# Antibody Fv designs against a Bradyrhizobium DUF6894 protein

The starting design was an antibody Fv that sat across a helix and neighbouring loops of a DUF6894 domain-containing protein from an unclassified Bradyrhizobium. All structures and binding outcomes here are computed predictions, with no measured affinity behind them.

Target sequence: MPHYYFDVRNGRRQKDALGLDCPDDNGAIAKAKFIATQIAIDTPQLDHRHVAVLNDAGDEIFEAPIRSKPPVS

Starting design: VH: QVQLLQSGAELVRPGSSVKISCKASGYIFLADLMHWVKQRPGQGLEWIGQIDPLFDNPHYNGNFRDKATLTADKSSSTAYMHLSSLTSEDSAVYFCARQFHIGSPFDYWGQGTLVTVSA VL: DIQMTQSPASLSVSVGETVTITCRASENIDNNLIWYQQKQGKSPQLLVYAASNLADGVPSRFSGSGSGTQYSLKINSLQSEDFGSYYCQHQYRLPSTFGAGTKLEIK

Folding the sequences together gives this model.
Amino acid sequence: MPHYYFDVRNGRRQKDALGLDCPDDNGAIAKAKFIATQIAIDTPQLDHRHVAVLNDAGDEIFEAPIRSKPPVS
Amino acid sequence: QVQLLQSGAELVRPGSSVKISCKASGYIFLADLMHWVKQRPGQGLEWIGQIDPLFDNPHYNGNFRDKATLTADKSSSTAYMHLSSLTSEDSAVYFCARQFHIGSPFDYWGQGTLVTVSA
Amino acid sequence: DIQMTQSPASLSVSVGETVTITCRASENIDNNLIWYQQKQGKSPQLLVYAASNLADGVPSRFSGSGSGTQYSLKINSLQSEDFGSYYCQHQYRLPSTFGAGTKLEIK
Repeated sequence: MPHYYFDVRNGRRQKDALGLDCPDDNGAIAKAKFIATQIAIDTPQLDHRHVAVLNDAGDEIFEAPIRSKPPVS
Repeated sequence: QVQLLQSGAELVRPGSSVKISCKASGYIFLADLMHWVKQRPGQGLEWIGQIDPLFDNPHYNGNFRDKATLTADKSSSTAYMHLSSLTSEDSAVYFCARQFHIGSPFDYWGQGTLVTVSA
Repeated sequence: DIQMTQSPASLSVSVGETVTITCRASENIDNNLIWYQQKQGKSPQLLVYAASNLADGVPSRFSGSGSGTQYSLKINSLQSEDFGSYYCQHQYRLPSTFGAGTKLEIK
């Protein structure tokens, strides 16, 4: 399985040292969305946060926004 | 709030197996990792392994690779640890623990499950 | 595997004293060091993460410090509720390993 890192960005916890094996980029993106949703529930009052997904080459492949409430279309 | 509720104590014979459950509630089960830790009586903590319930993807401490099997059931938010070929060395309290944010500490622990292997 | 060497194995101290528990990693763990407290018959509880950050609800008399391979947990003005066992853990790579523990007994 490829290895990915999940950094939380907004001046809090910066880097994910350990990372996680995911099946592919789409799997890693799905995981980041779950993480972002959990953080939004736990800390609903902070703005401009996201979970950055990095591959093992250090490339950022996705940003999952951390939102207090699901967006309305 | 976050709770990890483990199955009850087990008294078993050598050569048998047990399956310990860890029911999670109060958080998004698929967002986090579940870890398992062994503690023999009067001894320290020993990391057994982890599972990512989103991918059903376990990783083991090499000392436990032939002893423990980790699984997770998404629909019931329950993690399981199966211990095989039990000996007296397997008599211990076994904990499940949640890792909040990948690379973070274990912030919530189950109450522990005592396994006693007795001839 | 990264070994964690924790010392002392046990301490007997009086309320009000200051104690320091140390943890040495066999290689650099870049501040990925965690401290737990475990009271008799209970599950471990998080005290410190990332070497120096106090977990929510942990009294300020607890502090973590260190870098590289050397880390410490300090308890200022020990209280009667602080007795129990203390464990360090690294989360730098798999397998994640614990120190052998320090049993803190109150005189």

Numbering is sequential along each chain rather than by an antibody scheme. Binder residues are labelled heavy or light; all others belong to the target.

In CDR-H1, heavy Ile28 lay against Phe34, Thr37, Gln38 and Ile41 of the target helix. In CDR-H2, heavy Asp52 formed a salt bridge with Lys31, heavy Leu54 covered Lys31 and Phe34, and heavy Phe55 met Cys22, Pro23, Gly27 and Lys31. From CDR-H3, heavy Ile102 reached Phe6, Asp16, Gly19 and Leu20, while light Leu94 rested on Leu18. This design served as the first lead.

## 1. Heavy I28H + L54I

Heavy I28H + L54I was predicted to diminish binding sharply relative to the start. Heavy His28 kept the backbone hydrogen bond to Gln38 but lost Phe34, Thr37 and Ile41, whereas heavy Ile54 retained both of the leucine's partners. A polar ring probably suited this largely hydrophobic helix face poorly, although the two changes were not separated.

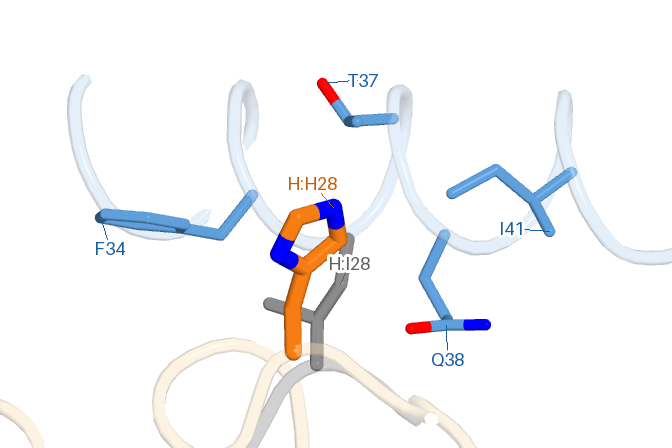
Heavy I28H beside Phe34, Thr37, Gln38 and Ile41, with the old side chain gray, the new one orange and target residues blue. Each close-up shows one of several predicted models, with close polar atoms joined by dashes; only those that persist from model to model count as bonds in the text.

## 2. Heavy D52E + L54I + F55L

By the model, heavy D52E + L54I + F55L was far less likely to bind than the current lead. No reliable placement emerged, so new contacts could not be read. Lengthening the acid, moving the leucine's branch point and removing the aromatic ring may together have spoiled the fit of CDR-H2 around Lys31.

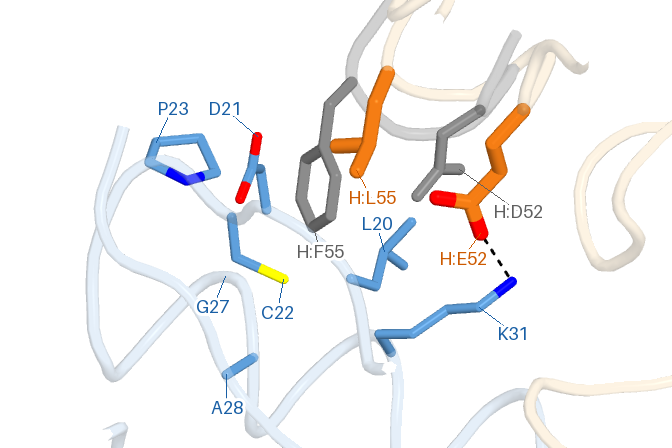
Heavy F55L and D52E near target Leu20, Cys22, Pro23, Gly27 and Lys31.

## 3. Heavy G103A + P105Y

Heavy G103A + P105Y was predicted to boost binding and became the current lead. Neither new side chain touched the target consistently. Nearby, heavy His101 gained a hydrogen bond to Asp16 and contact with Gly19, while heavy Ile102 left Phe6. Glycine and proline strongly influence backbone shape, so replacing them may have helped indirectly by rearranging CDR-H3.

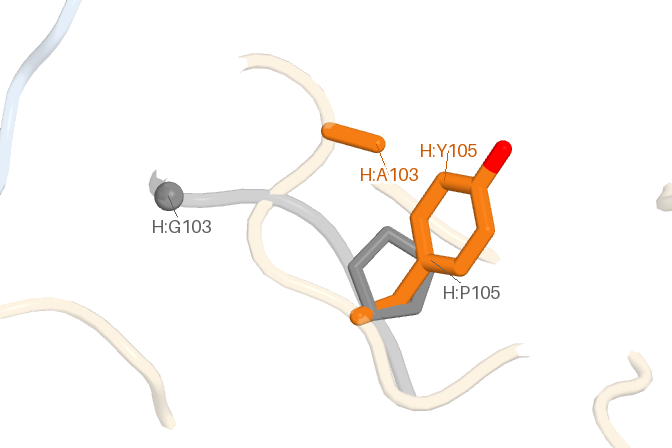
Heavy G103A and P105Y, with the old binder laid onto the new pose and no target residue close enough to draw.

## 4. Heavy D32A + I102V + S104H

Predicted binding was essentially unchanged by heavy D32A + I102V + S104H, and the changes were not kept. Heavy Val102 held Val8 but lost the isoleucine's contact with Ile39. Heavy His104 added a hydrogen bond to Asp16 and contact with Leu18, perhaps offsetting that loss. Heavy position 32 only grazed Lys31 in either form.

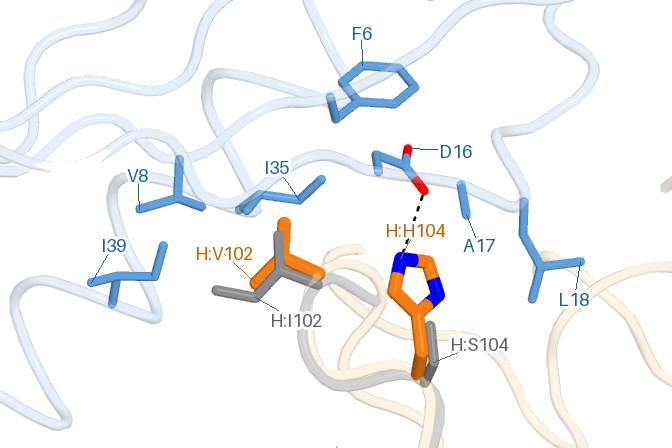
Heavy I102V and S104H among target Val8, Asp16, Leu18 and Ile39.

## 5. Heavy I28A + D52S + L54F

A large drop in predicted binding followed heavy I28A + D52S + L54F. Heavy Ala28 gave up nearly all of the isoleucine's hold on the helix, and heavy Ser52 touched Leu20 but could not pair with the charge of Lys31. Heavy Phe54 kept the leucine's partners and added Ala30, evidently too little to compensate.

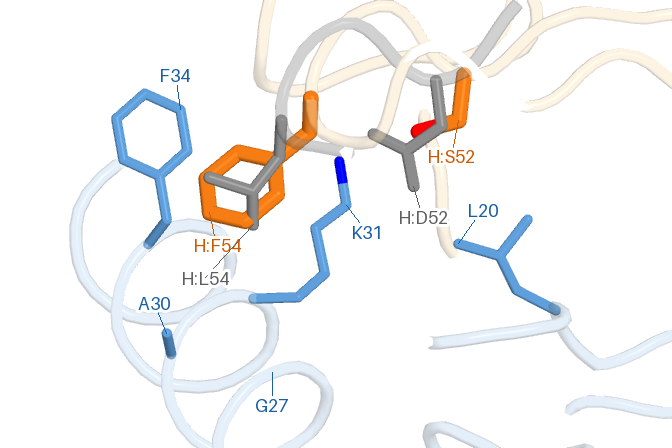
Heavy L54F and D52S near target Leu20, Ala30, Lys31 and Phe34.

## 6. Heavy A31K + light N32F

The design with heavy A31K + light N32F was much less likely to bind, by the model. Heavy Lys31 stayed on Phe34 and exchanged Gln38 for Thr37, while heavy Ile28 lost its packing against all three. Light Phe32 settled on Ala17, and CDR-L3 gained contacts with Ala17 and Leu18. The long lysine may have crowded CDR-H1, outweighing those light-chain gains.

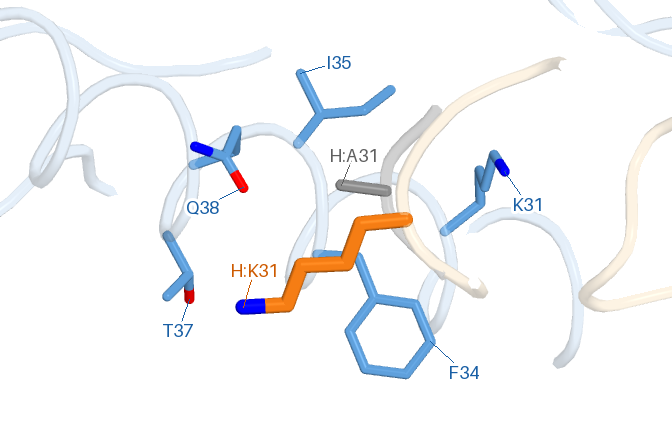
Heavy A31K beside target Lys31, Phe34, Thr37 and Gln38.

## 7. Heavy D32S + L33T + H101N

Heavy D32S + L33T + H101N was predicted to boost binding, replacing design 3 as the current lead. Heavy Ser32 remained peripheral. Heavy Thr33 drew back from Leu20, which heavy Asp52 and Phe55 now contacted. Heavy Asn101 gave up the histidine's contacts, including the Asp16 hydrogen bond, except for Ile35, and added Ile39.

Heavy Arg98 also gained a salt bridge to Asp42, while heavy Ile28 lost packing against Gln38 and Ile41. The new charge pair plausibly helped, but no single change could be credited.

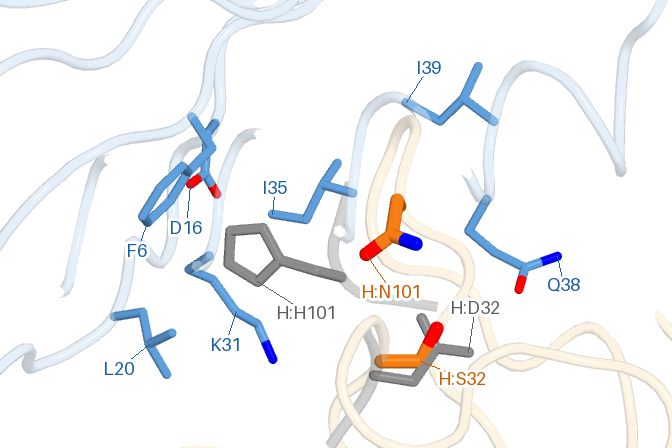
Heavy H101N and D32S with target Asp16, Lys31, Ile35, Gln38 and Ile39.

## 8. Light N32L + Q91E + L94D

Light N32L + Q91E + L94D was predicted to diminish binding greatly. Light Gln91 and Leu94 had both rested against Leu18, which their acidic replacements only skimmed; light Leu32 stayed marginal. Carboxylates are poor partners for a leucine, and nearby Asp16 may have repelled them. CDR-H3 also lost contacts with Ile35 and Ile39.

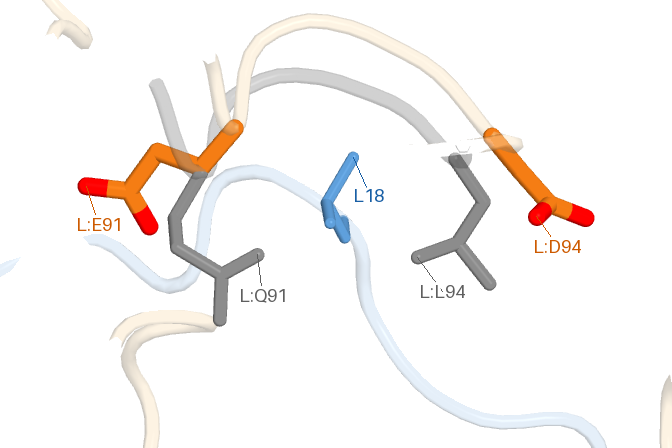
Light Q91E and L94D beside target Leu18.

## 9. Heavy N101H + I102V + A103G

With heavy N101H + I102V + A103G, the design was about as likely to bind as the current lead, by the model, and was set aside. Heavy His101 kept Ile35 and Ile39, reached Asp16 and hydrogen-bonded to the Phe6 backbone. Heavy Val102 lost Ile39, and heavy Gly103 stayed clear of the target. Two earlier changes were thus reversed without evident cost, suggesting that neither was indispensable here.

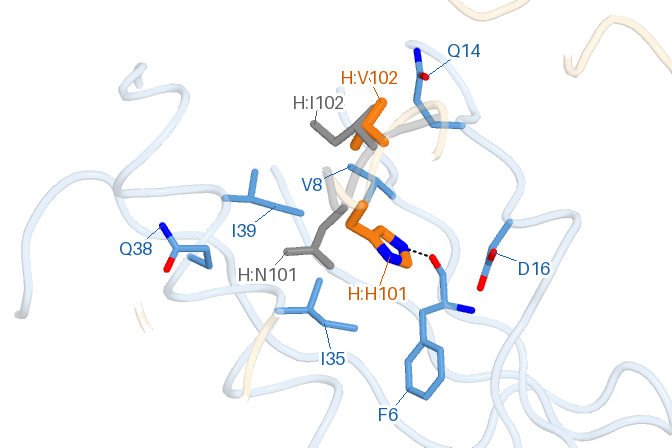
Heavy N101H and I102V among target Phe6, Val8, Gln14, Asp16, Ile35 and Ile39.

## 10. Heavy L54N + light R93S

The model rated heavy L54N + light R93S less likely to bind. Heavy Asn54 kept only a faint hold on Lys31 and Phe34, as might be expected of an amide facing an aromatic ring and a lysine's hydrocarbon stem. Light position 93 was marginal before and after. The salt bridge from heavy Arg98 to Asp42 also disappeared.

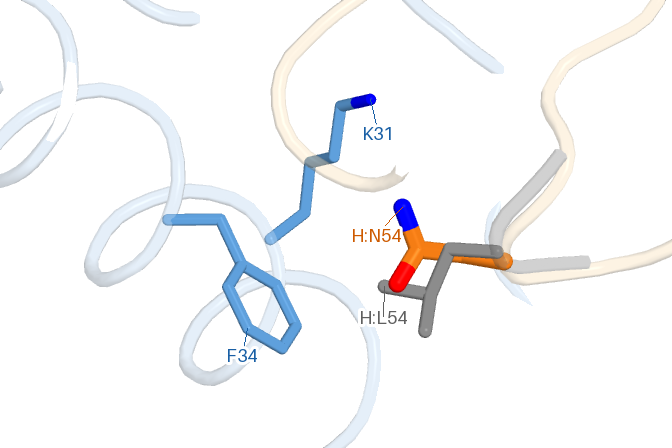
Heavy L54N beside target Lys31 and Phe34.

## 11. Heavy Y27R + R98K

Heavy Y27R + R98K diminished predicted binding. Heavy Arg27 preserved the tyrosine's contact with Gln38 and formed a salt bridge with Asp42, but heavy Lys98 no longer engaged the target, and heavy Phe100 and Asn101 lost Asp42 and Ile39, respectively. Pairing Asp42 from CDR-H1 apparently did not replace the arrangement in CDR-H3.

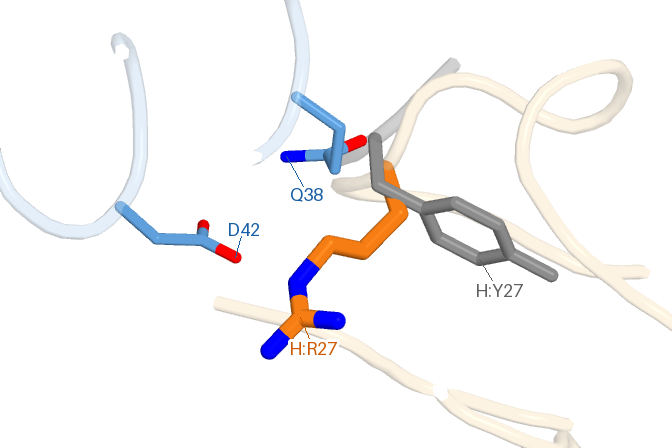
Heavy Y27R near target Gln38 and Asp42.

## 12. Heavy I28T + S104I + light Y92R

Binding was predicted to fall steeply with heavy I28T + S104I + light Y92R. Heavy Thr28 kept Phe34 and added a hydrogen bond to Gln38 but lost Thr37. Heavy Ile104 merely brushed Gln14. Light Arg92 lost the tyrosine's packing against Ala17, and light Gln91 slipped off Leu18. Weaker nonpolar contact at both sites may have contributed, though the contacts did not clearly explain so large a fall.

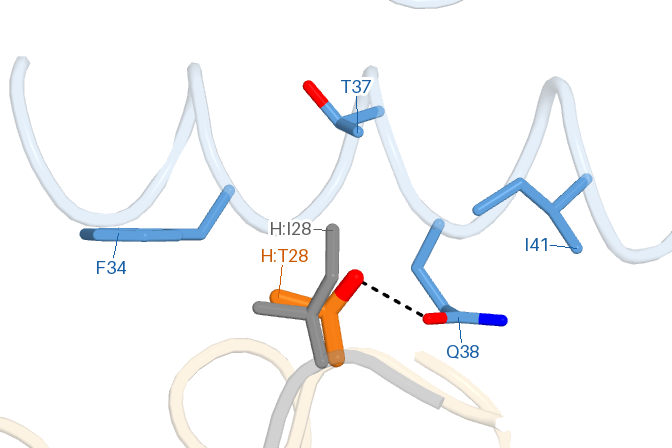
Heavy I28T beside target Phe34, Thr37, Gln38 and Ile41.

## 13. Heavy F55L + N101L + I102A

Heavy F55L + N101L + I102A left the Fv less likely to bind, by the model. Heavy Leu55 kept Leu20, Cys22 and Gly27 but missed Pro23 and Lys31, which the broader ring had covered. Heavy Leu101 traded Ile35 and Ile39 for Gln38, and heavy Ala102 made only glancing contacts. Thinner hydrophobic packing and loss of the Asp42 salt bridge probably shared responsibility.

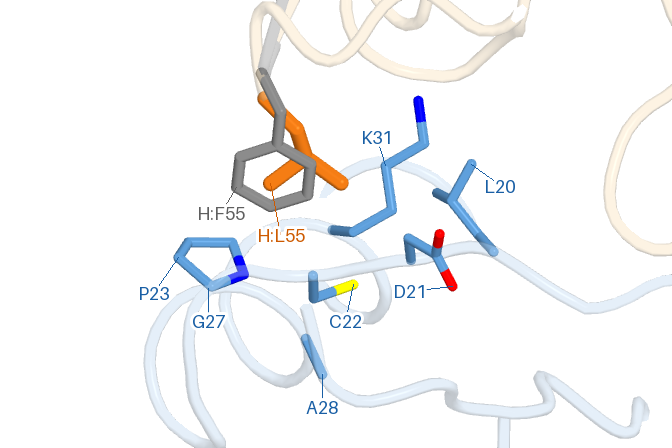
Heavy F55L with target Leu20, Cys22, Pro23, Gly27 and Lys31.

## 14. Heavy L54R + F55R + I102W

For heavy L54R + F55R + I102W, the prediction was greatly diminished binding. The model could not settle on a docking position. Two arginines replaced hydrophobic residues beside the positively charged Lys31, inviting repulsion, and tryptophan may have been too bulky for the space by Val8 and Ile39.

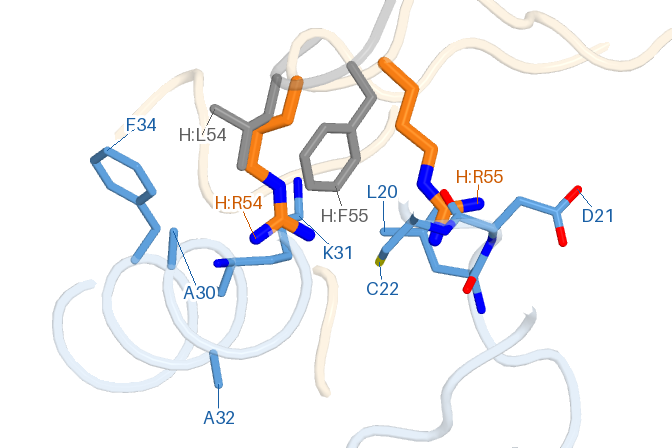
Heavy F55R and L54R, laid onto the earlier design's pose, near target Leu20, Cys22, Lys31 and Phe34.

## 15. Heavy R98E + light N32V

Heavy R98E + light N32V was predicted to diminish binding. Heavy Glu98 lost the salt bridge to Asp42, as expected on reversing the charge, and heavy Phe100 shifted from Asp42 to Ile35 and Gln38. Light Val32 gained contact with Ala17, apparently an insufficient return.

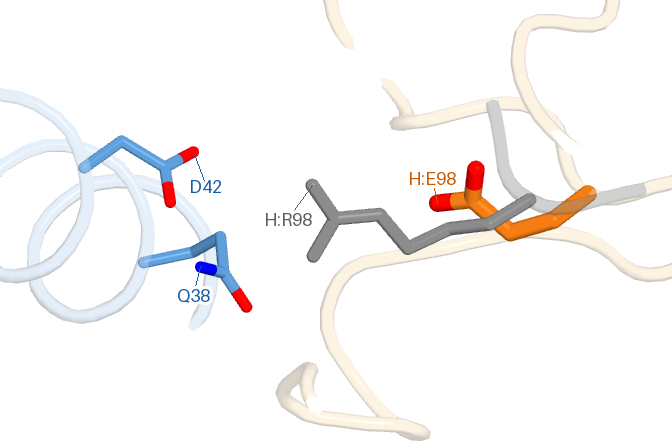
Heavy R98E near target Gln38 and Asp42.

## 16. Heavy S104N + light Q91N

Heavy S104N + light Q91N made no clear difference to predicted binding, and the current lead stood. Heavy Asn104 hydrogen-bonded to Asp16 and leaned on Leu18, both of which serine had scarcely reached. The shorter light Asn91 withdrew from Leu18, so gain and loss may have cancelled.

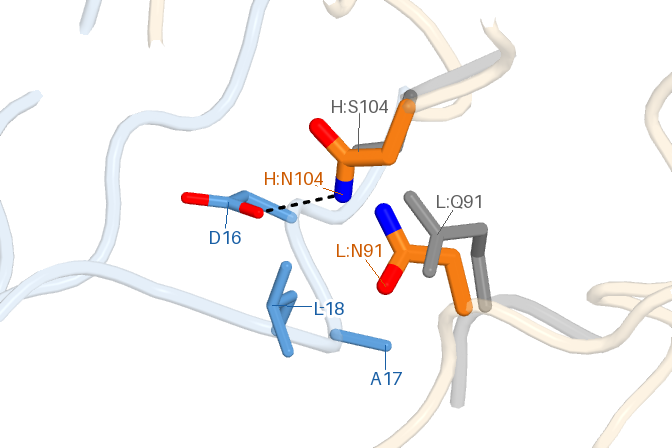
Heavy S104N and light Q91N beside target Asp16, Ala17 and Leu18.

## 17. Heavy D52S + I102R + light Y92T

By the model, heavy D52S + I102R + light Y92T made binding far less likely. Heavy Ser52 kept Leu20 but forfeited the Lys31 salt bridge, and the bridge to Asp42 vanished too. Heavy Arg102 still met Val8 and Ile39, placing a charge in nonpolar surroundings, while light Thr92 loosened from Ala17. Any of these could have contributed.

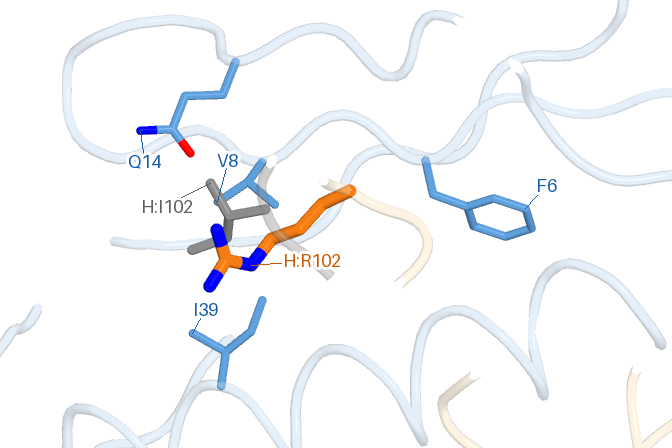
Heavy I102R among target Phe6, Val8, Gln14 and Ile39.

## Final design

Design 7 was the best overall, carrying heavy D32S + L33T + H101N + G103A + P105Y with the light chain unchanged. It was predicted to bind better than the start, and its interface was modelled with confidence.

Final sequence: VH: QVQLLQSGAELVRPGSSVKISCKASGYIFLASTMHWVKQRPGQGLEWIGQIDPLFDNPHYNGNFRDKATLTADKSSSTAYMHLSSLTSEDSAVYFCARQFNIASYFDYWGQGTLVTVSA VL: DIQMTQSPASLSVSVGETVTITCRASENIDNNLIWYQQKQGKSPQLLVYAASNLADGVPSRFSGSGSGTQYSLKINSLQSEDFGSYYCQHQYRLPSTFGAGTKLEIK

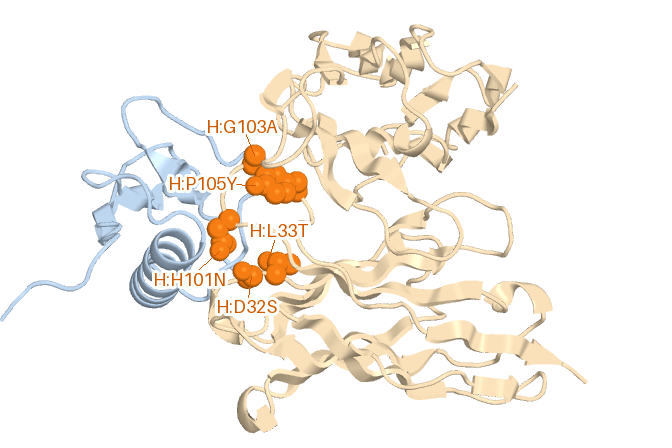
The whole final complex, with the target pale blue, the binder pale orange and side chains that differ from the start as orange spheres.

## What the target wants from a binder

Because changes came in groups, preferences at single positions remain inferences. Along the helix, the predictions favored hydrophobic cover for Phe34 and its neighbours: isoleucine at heavy 28, a small residue at heavy 31 and leucine at heavy 54, with an aromatic ring at heavy 55 spanning Leu20 to Lys31. They also favored two charge pairs, heavy Asp52 with Lys31 and heavy Arg98 with Asp42.

Heavy 102 appeared to suit a medium aliphatic side chain, isoleucine or valine, against Val8, and heavy 101 accepted asparagine or histidine beside Ile35 and Ile39. Light Gln91, Tyr92 and Leu94 supplied uncharged cover for Ala17 and Leu18. Added hydrogen bonds from heavy 104 to Asp16 came with no net predicted gain.

The predictions argued against acids beside Leu18, positive charges near Lys31, smaller or polar replacements for the hydrophobic anchors, and disruption of either salt bridge. Both predicted improvements preserved these anchors and changed neighbouring residues in CDR-H1 or CDR-H3.